Side-chain changes in a nanobody designed against a Cereibacter sphaeroides protein

The target was a nucleotidyltransferase domain-containing protein from Cereibacter sphaeroides: QPGEDVTRMERILGERIARRKALLDRAADRVRQVARTKGVEVRFFGSYADGFLDAESDLDVLVMGNLDSQVREDIFSALERATADLDVVLDLIEAQRAPHLVEGSIP

The starting binder was this nanobody: EVQLVESGGGLVQAGGSLRLSCAASGRTLSILAMGWFRQAPGKERTFVARIDWIGGSTYYADSVKGRFTISRDNAKNTVYLQMNSLKPEDTAIYYCAANVIISDNSMERYWGQGTQVTVSS

Predicted starting complex, target first:
């Protein structure tokens, strides 16, 4: 029955997106904790920030500040370790290398 | 395949208003969300506003909060963007976006071709 199939698909896909959002929220919280410990600001962009999620959305992270390469590697490694047990891909970008992403990002 | 058709763009003086529309058509089982992005010359496409189809929750970029209002007409599969108190920095091509359920438990994001909004000082 077409109408019943659409309603079932809406429920299934909606539940998958809700689970993905919950996972991304947990990853974002861990990212924020690492940022606090390292003394840097992070922001989020992409589908997590705009809310146009799908079931496989990544977490796009903008690391603020003017980072030298050693500090950058320390921060990026800590972020990846903090979320390594979650099935989330982090896309880590330095804001100084992509300042156009700051507009529209969220804390 | 889903098609998004934007309309309502144009030239307006600063402080003025415009209303954009975007109608979704084609093979779609359901819409999950629709919204708007914009791209100014030489810049990346950025989020403007989104409305969730179920529940009707709305979300806005900080730069447009209080000035822009997103709304929908479920019967027409259409989303609207009411843009008030327009500023020159709102000048951009505005793109409609939709997350749509397609057959077989799949969802896809579709984009319109864009409509130009130009705000003169």
């Amino acid at each position: 029955q077409p109408g019943e199939d659409v309603t079932r698909m809406e429920r299934i896909l909606g539940e998958r997106i809700a689970r993905r959002k919950a996972l991304l929220d947990r990853a974002a919280d861990r990212v924020r904790q690492v940022a606090r410990t390292k003394g840097v600001e992070v922001r989020f962009f992409g589908s997590y920030a705009d809310g146009f999620l799908d079931a496989e959305s990544d977490l796009d992270v903008l690391v603020m500040g003017n980072l030298d390469s050693q500090v950058r590697e320390d921060i990026f490694s800590a972020l990846e370790r903090a979320t390594a047990d979650l099935d989330v891909v982090l896309d880590l970008i330095e804001a100084q290398r992509a300042p156009h992403l700051v507009e529209g990002s969220i804390p | 395949e889903v098609q998004l058709v934007e309309s309502g763009g144009g030239l307006v003086q600063a402080g003025g208003s415009l209303r954009l529309s975007c109608a979704a058509s084609g093979r779609t089982l359901s819409i999950l969300a629709m919204g708007w992005f914009r791209q100014a010359p030489g810049k990346e496409r950025t989020f403007v506003a989104r409305i969730d189809w179920i529940g009707g929750s709305t979300y806005y970029a900080d730069s447009v909060k209080g000035r822009f209002t997103i709304s929908r007409d479920n019967a027409k599969n259409t989303v609207y963007l009411q843009m008030n108190s327009l500023k020159p920095e709102d000048t951009a091509i505005y793109y409609c976006a939709a997350n749509v359920i397609i057959s077989d438990n799949s969802m896809e994001r579709y984009w319109g071709q864009g409509t130009q909004v130009t705000v003169s000082s």

Residues are numbered sequentially along each chain, not by an antibody scheme. The site included a helical face of the target bearing V6, M9, E10, L13 and I17, and a turn running from D50 to D54. The binder's A33, F37, R50, N99 and R109 gathered around target F52, while its S30, I101 and M107 met the helix. Nothing was measured in a laboratory; both the structures and the effects of changes were computed. Each candidate was built on the running best and compared with it.

The first candidate, L29I with R50M, was predicted to bind much more weakly. Binder R50, in CDR2, had hydrogen-bonded to the backbone of target D50 and lain against G51 and F52, while binder L29 only grazed target V6. Methionine cannot donate that bond, but no reliable pose emerged to show what had happened.

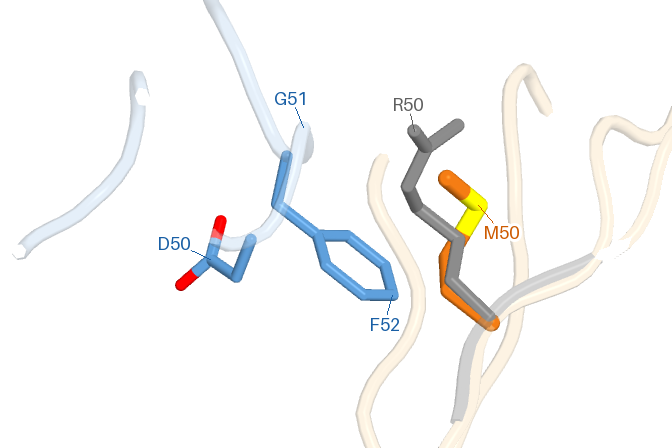
R50M laid onto the earlier pose, with the old side chain gray, the new one orange and target D50, G51 and F52 blue. In every panel, a dashed line is a polar contact in that particular model; the description keeps to bonds found in a majority of the models.

S103T, in CDR3, scored below the running best. The serine had scarcely reached target M9, and the added methyl group left the binder's placement uncertain. So faint a contact does not explain the decline.

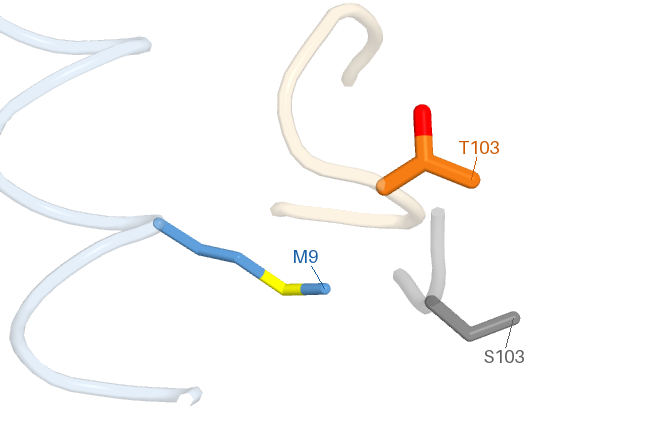
S103T laid onto the earlier pose, with target M9.

With R50V and N105M, the nanobody was expected to be a far weaker binder. Valine offered no side-chain hydrogen bond to target D50, and methionine replaced a CDR3 asparagine lying loosely by target M9, I12, L13 and R16. The complex could not be modelled with confidence, and either change could have been responsible.

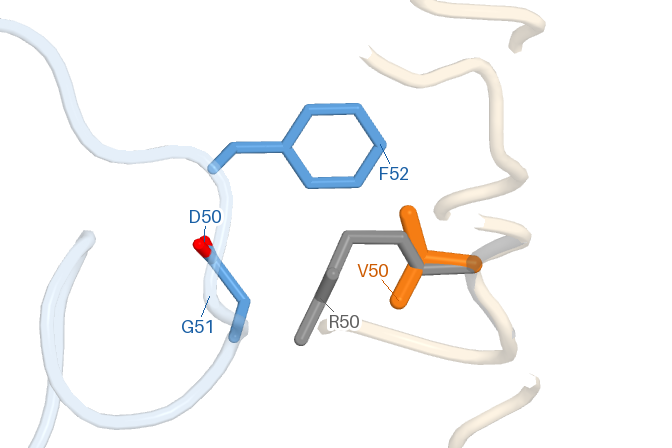
R50V laid onto the earlier pose, with target D50, G51 and F52.

A97Q was predicted to bind far worse. This alanine, at the base of CDR3, lay just within reach of target F52. A longer, polar glutamine may have crowded the ring's space, though no dependable pose was available to confirm it.

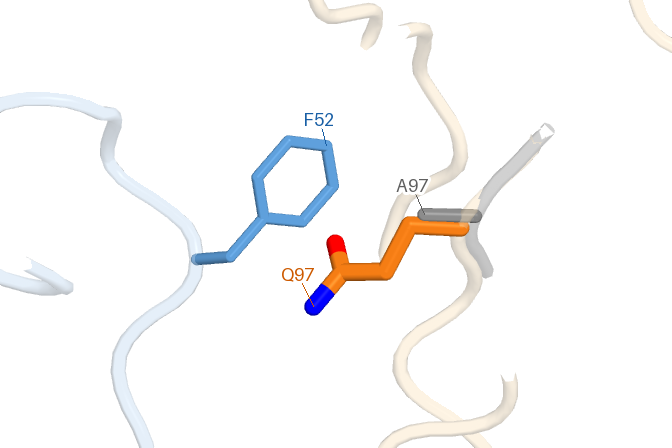
A97Q with target F52.

L29I alone, in CDR1, scored below the running best and gave no settled pose. The leucine's light touch on target V6 offers little explanation, although branching nearer the backbone might have disturbed the loop.

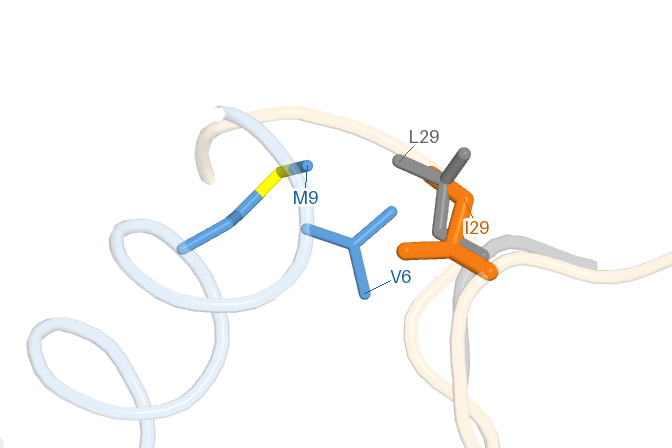
L29I with target V6 and M9.

Pairing S30G with R50F gave a design predicted to bind much more weakly. Glycine removed a CDR1 hydroxyl that had bonded to target E10, and phenylalanine put a bulky ring where the arginine had bonded to target D50. The pose was unresolved, and the two effects could not be separated.

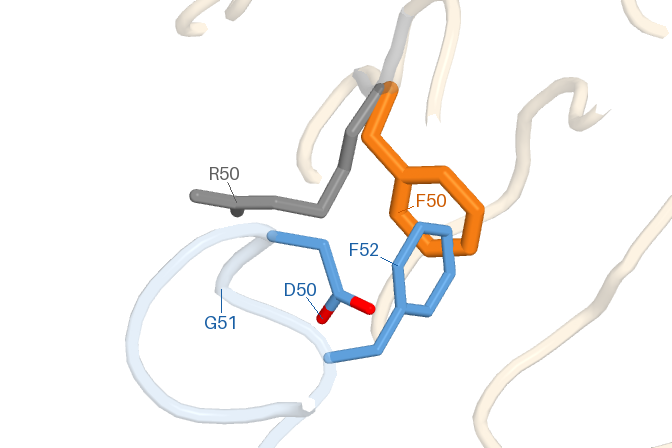
R50F laid onto the earlier pose, with target D50, G51 and F52.

L32I with R109T scored far below the running best, with no trustworthy pose. Binder L32 had only brushed target I17, but R109, in CDR3, had formed a salt bridge with target D50, bonded to the F52 backbone and rested against that residue. Threonine probably lacked the reach to stand in for it.

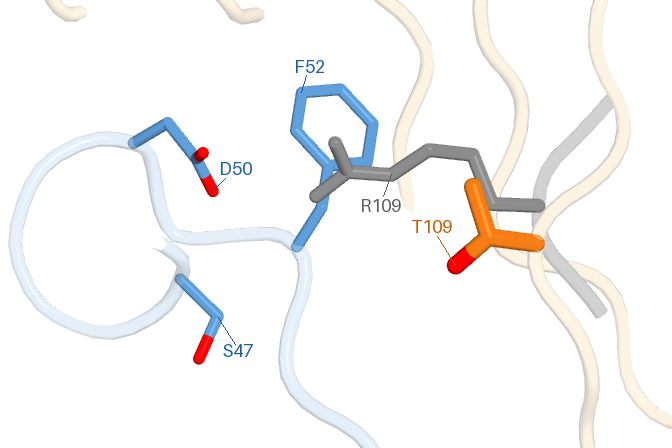
R109T with target S47, D50 and F52.

The candidate carrying L29F and N105R was expected to be a weaker binder. Both changes enlarged residues at the fringe of the target helix, one near V6 and the other near R16, where another positive charge might be repelled. Its placement was too uncertain to test that idea.

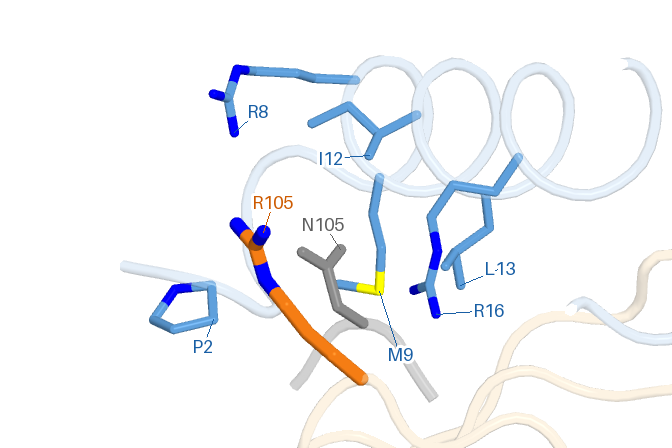
N105R with target P2, R8, M9, I12, L13 and R16.

S30E with D104E was predicted to bind much worse, and no firm pose was found. The first change put a carboxylate where serine had bonded to target E10, plausibly setting like charges against each other. The second lengthened a CDR3 residue that hardly met target M9.

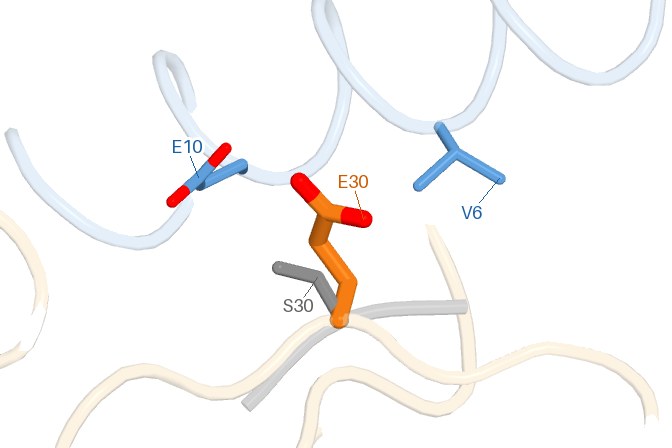
S30E with target V6 and E10.

G35L and S103A together scored far below the running best. Binder G35 sat at the margin of target F52, where leucine may have filled room the ring needed, and alanine removed a hydroxyl near target M9. Without a credible pose, crowding remained a conjecture.

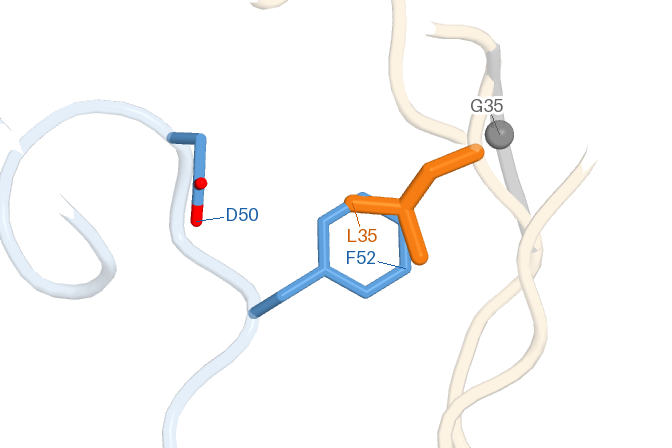
G35L laid onto the earlier pose, with target D50 and F52.

The combination of A33V, R50S and S103T was predicted to bind more tightly and became the running best. Binder V33 presented more hydrocarbon to target F52, and T103 lightly touched target M9 and L13. S50 kept the bond to the target's D50 backbone, which the methionine, valine and phenylalanine side chains tried there could not supply.

Elsewhere, binder R38 and D62 gained salt bridges with target E103 and R43, and binder Y59 settled against target G51. Binder N99 lost its bond to the target's L53 backbone, and R109 its salt bridge with target D50. The smaller serine may have let the framework come closer, but no change was isolated as the cause, and S103T alone had scored below the start.

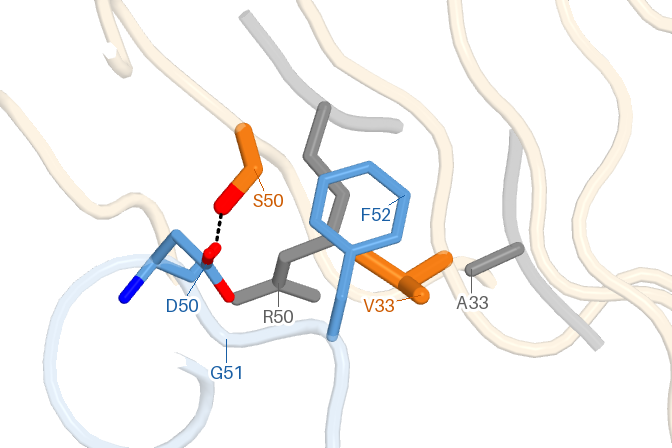
R50S and A33V with target D50, G51 and F52.

I101L with T103I was predicted to bind more weakly. Binder L101 still lay against target E10 and L13, but I103 made no lasting contact. Between the two chains, binder N105 gave up a hydrogen bond to target R16 and replaced binder D104 against target M9, suggesting that the CDR3 tip had shifted unfavorably.

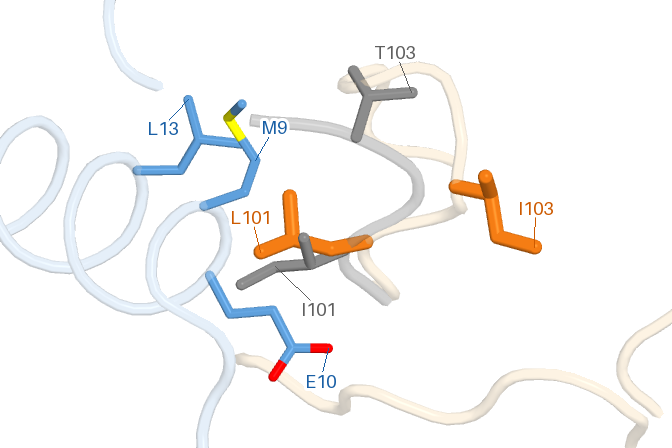
I101L and T103I with target M9, E10 and L13.

A98W scored far below the running best and could not be placed reliably. The alanine had been marginally in contact with target F52, and so large a ring system at the base of CDR3 probably distorted the loop or the pocket.

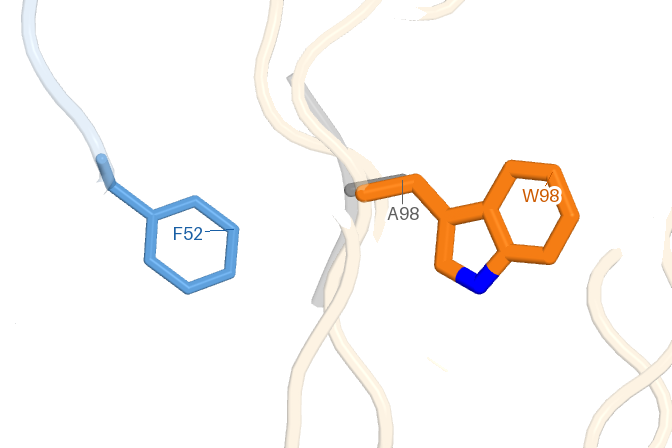
A98W with target F52.

With I101V and R109K, the design was expected to be a stronger binder, and both changes were carried forward. The smaller valine stayed on target L13 but drew back from E10, while binder L32 also came to rest on L13. Lysine remained against target F52 without arginine's backbone hydrogen bond, suggesting that a long, positive side chain sufficed there. Neither change was tested alone.

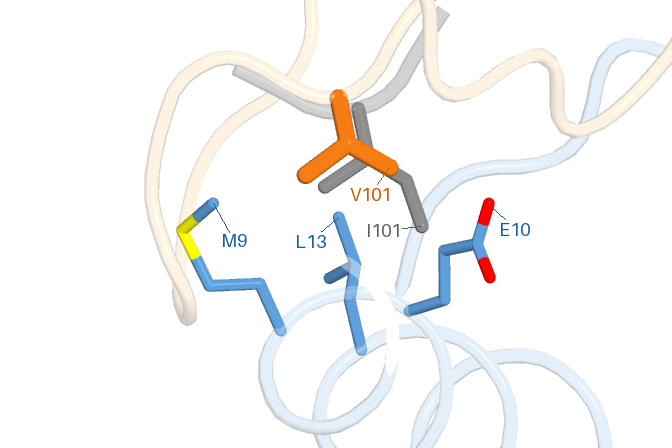
I101V with target M9, E10 and L13.

S30G, this time by itself, was predicted to bind much more tightly and was kept. The serine's bond to target E10 disappeared, and glycine only skimmed V6 and E10. Binder L32 eased off target L13, but L29 now pressed on target V6, I54 met target E10, and D62 formed a main-chain hydrogen bond with target S105. Removing the side chain may have let the binder seat better, outweighing the lost bond.

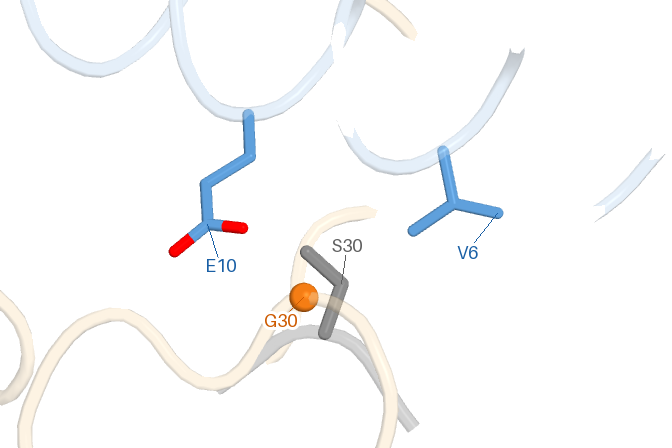
S30G with target V6 and E10.

N99R with M107L, both in CDR3, was predicted to bind far worse. The arginine stayed on target F52 and added a bond to its backbone, but leucine kept only target D54, losing methionine's hold on L13 and I17. Binder D62 and S63 also lost contacts with target E103, S105 and P107. The new bond evidently did not compensate, and methionine's reach may have mattered.

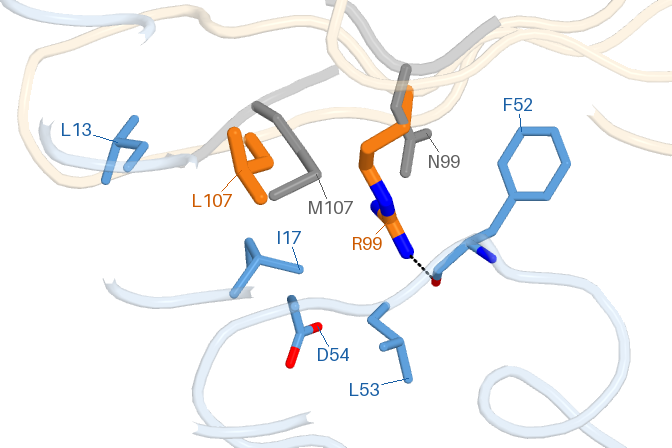
M107L and N99R with target L13, I17, F52, L53 and D54.

L32Q scored far below the running best. The CDR1 leucine had lightly touched target E10, L13 and I17, whereas glutamine grazed only E10 and G14, and binder I54 and V101 both came away from E10. A polar amide apparently suited this largely hydrophobic patch poorly.

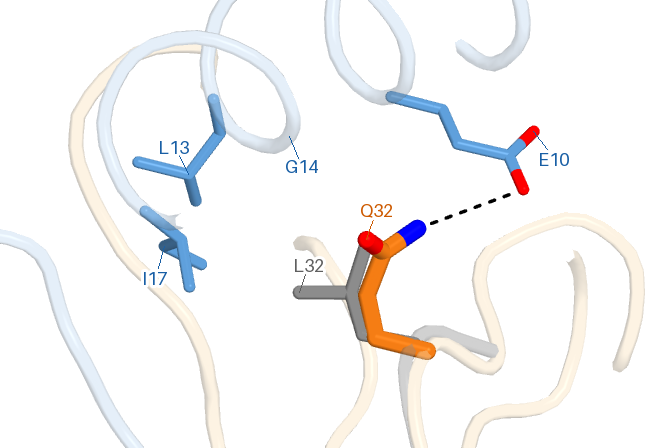
L32Q with target E10, L13, G14 and I17.

N99V was expected to make a much weaker binder. The asparagine had lain against target F52, and with valine no convincing pose remained. Its shape or polarity may have supported CDR3, but the contacts do not settle which.

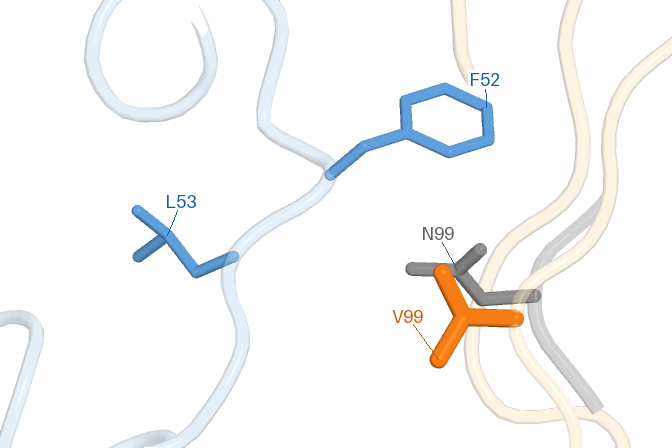
N99V with target F52 and L53.

V33T, D52F and K109R together were predicted to bind much more weakly. Binder T33 and R109 both stayed on the target's F52, though threonine brought a hydroxyl to the ring. The binder's new CDR2 phenylalanine reached target I17, where its aspartate had only skirted G51. Binder L32 and Y59 gained packing, but I54, D62 and S63 lost contacts with target E10, P107 and E103, respectively, suggesting a less favorable seating.

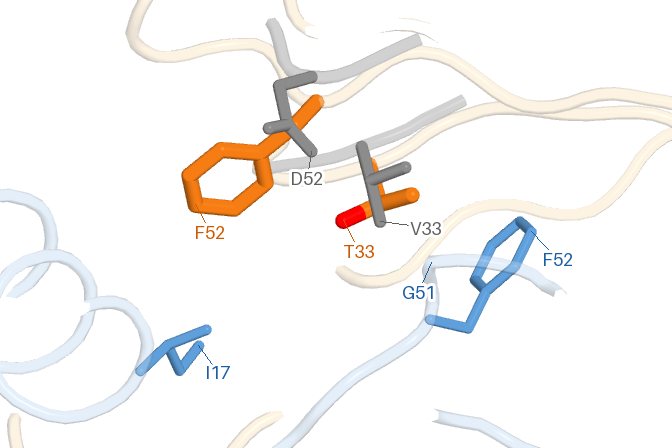
V33T and D52F with target I17, G51 and F52.

The best design overall carried S30G, A33V, R50S, I101V, S103T and R109K. It had a confidently modelled interface and was predicted to bind far better than the start. Its sequence was: EVQLVESGGGLVQAGGSLRLSCAASGRTLGILVMGWFRQAPGKERTFVASIDWIGGSTYYADSVKGRFTISRDNAKNTVYLQMNSLKPEDTAIYYCAANVVITDNSMEKYWGQGTQVTVSS

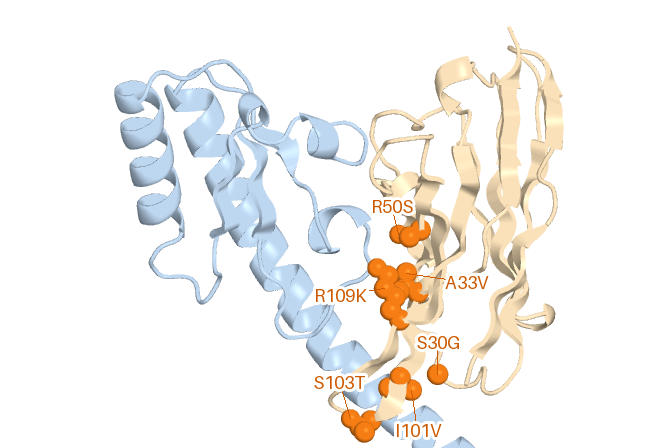
The final complex, with the target pale blue, the binder pale orange and the side chains that differ from the start as orange spheres.

The predictions favored a close enclosure of target F52 by binder V33, F37, S50, A97, N99 and K109. They preferred small residues at binder positions 35, 97 and 98, a small hydrogen-bonding residue at 50, asparagine at 99 and a long, positive side chain at 109, although several of these preferences rested on combined changes. Against the target helix, they favored hydrophobic L29, L32, I54, V101 and M107, with glycine at binder position 30 and N105 bonding to target R16. Charged and polar framework residues completed the interface, with binder R38 and S63 engaging target E103, and binder D62 engaging target R43, S105 and P107.

The predictions argued against added bulk around target F52, glutamine beside target L13 and I17 and, less certainly, an acid facing target E10. They also disfavored designs that gained a local contact while loosening the framework's hold on the target's C-terminal residues.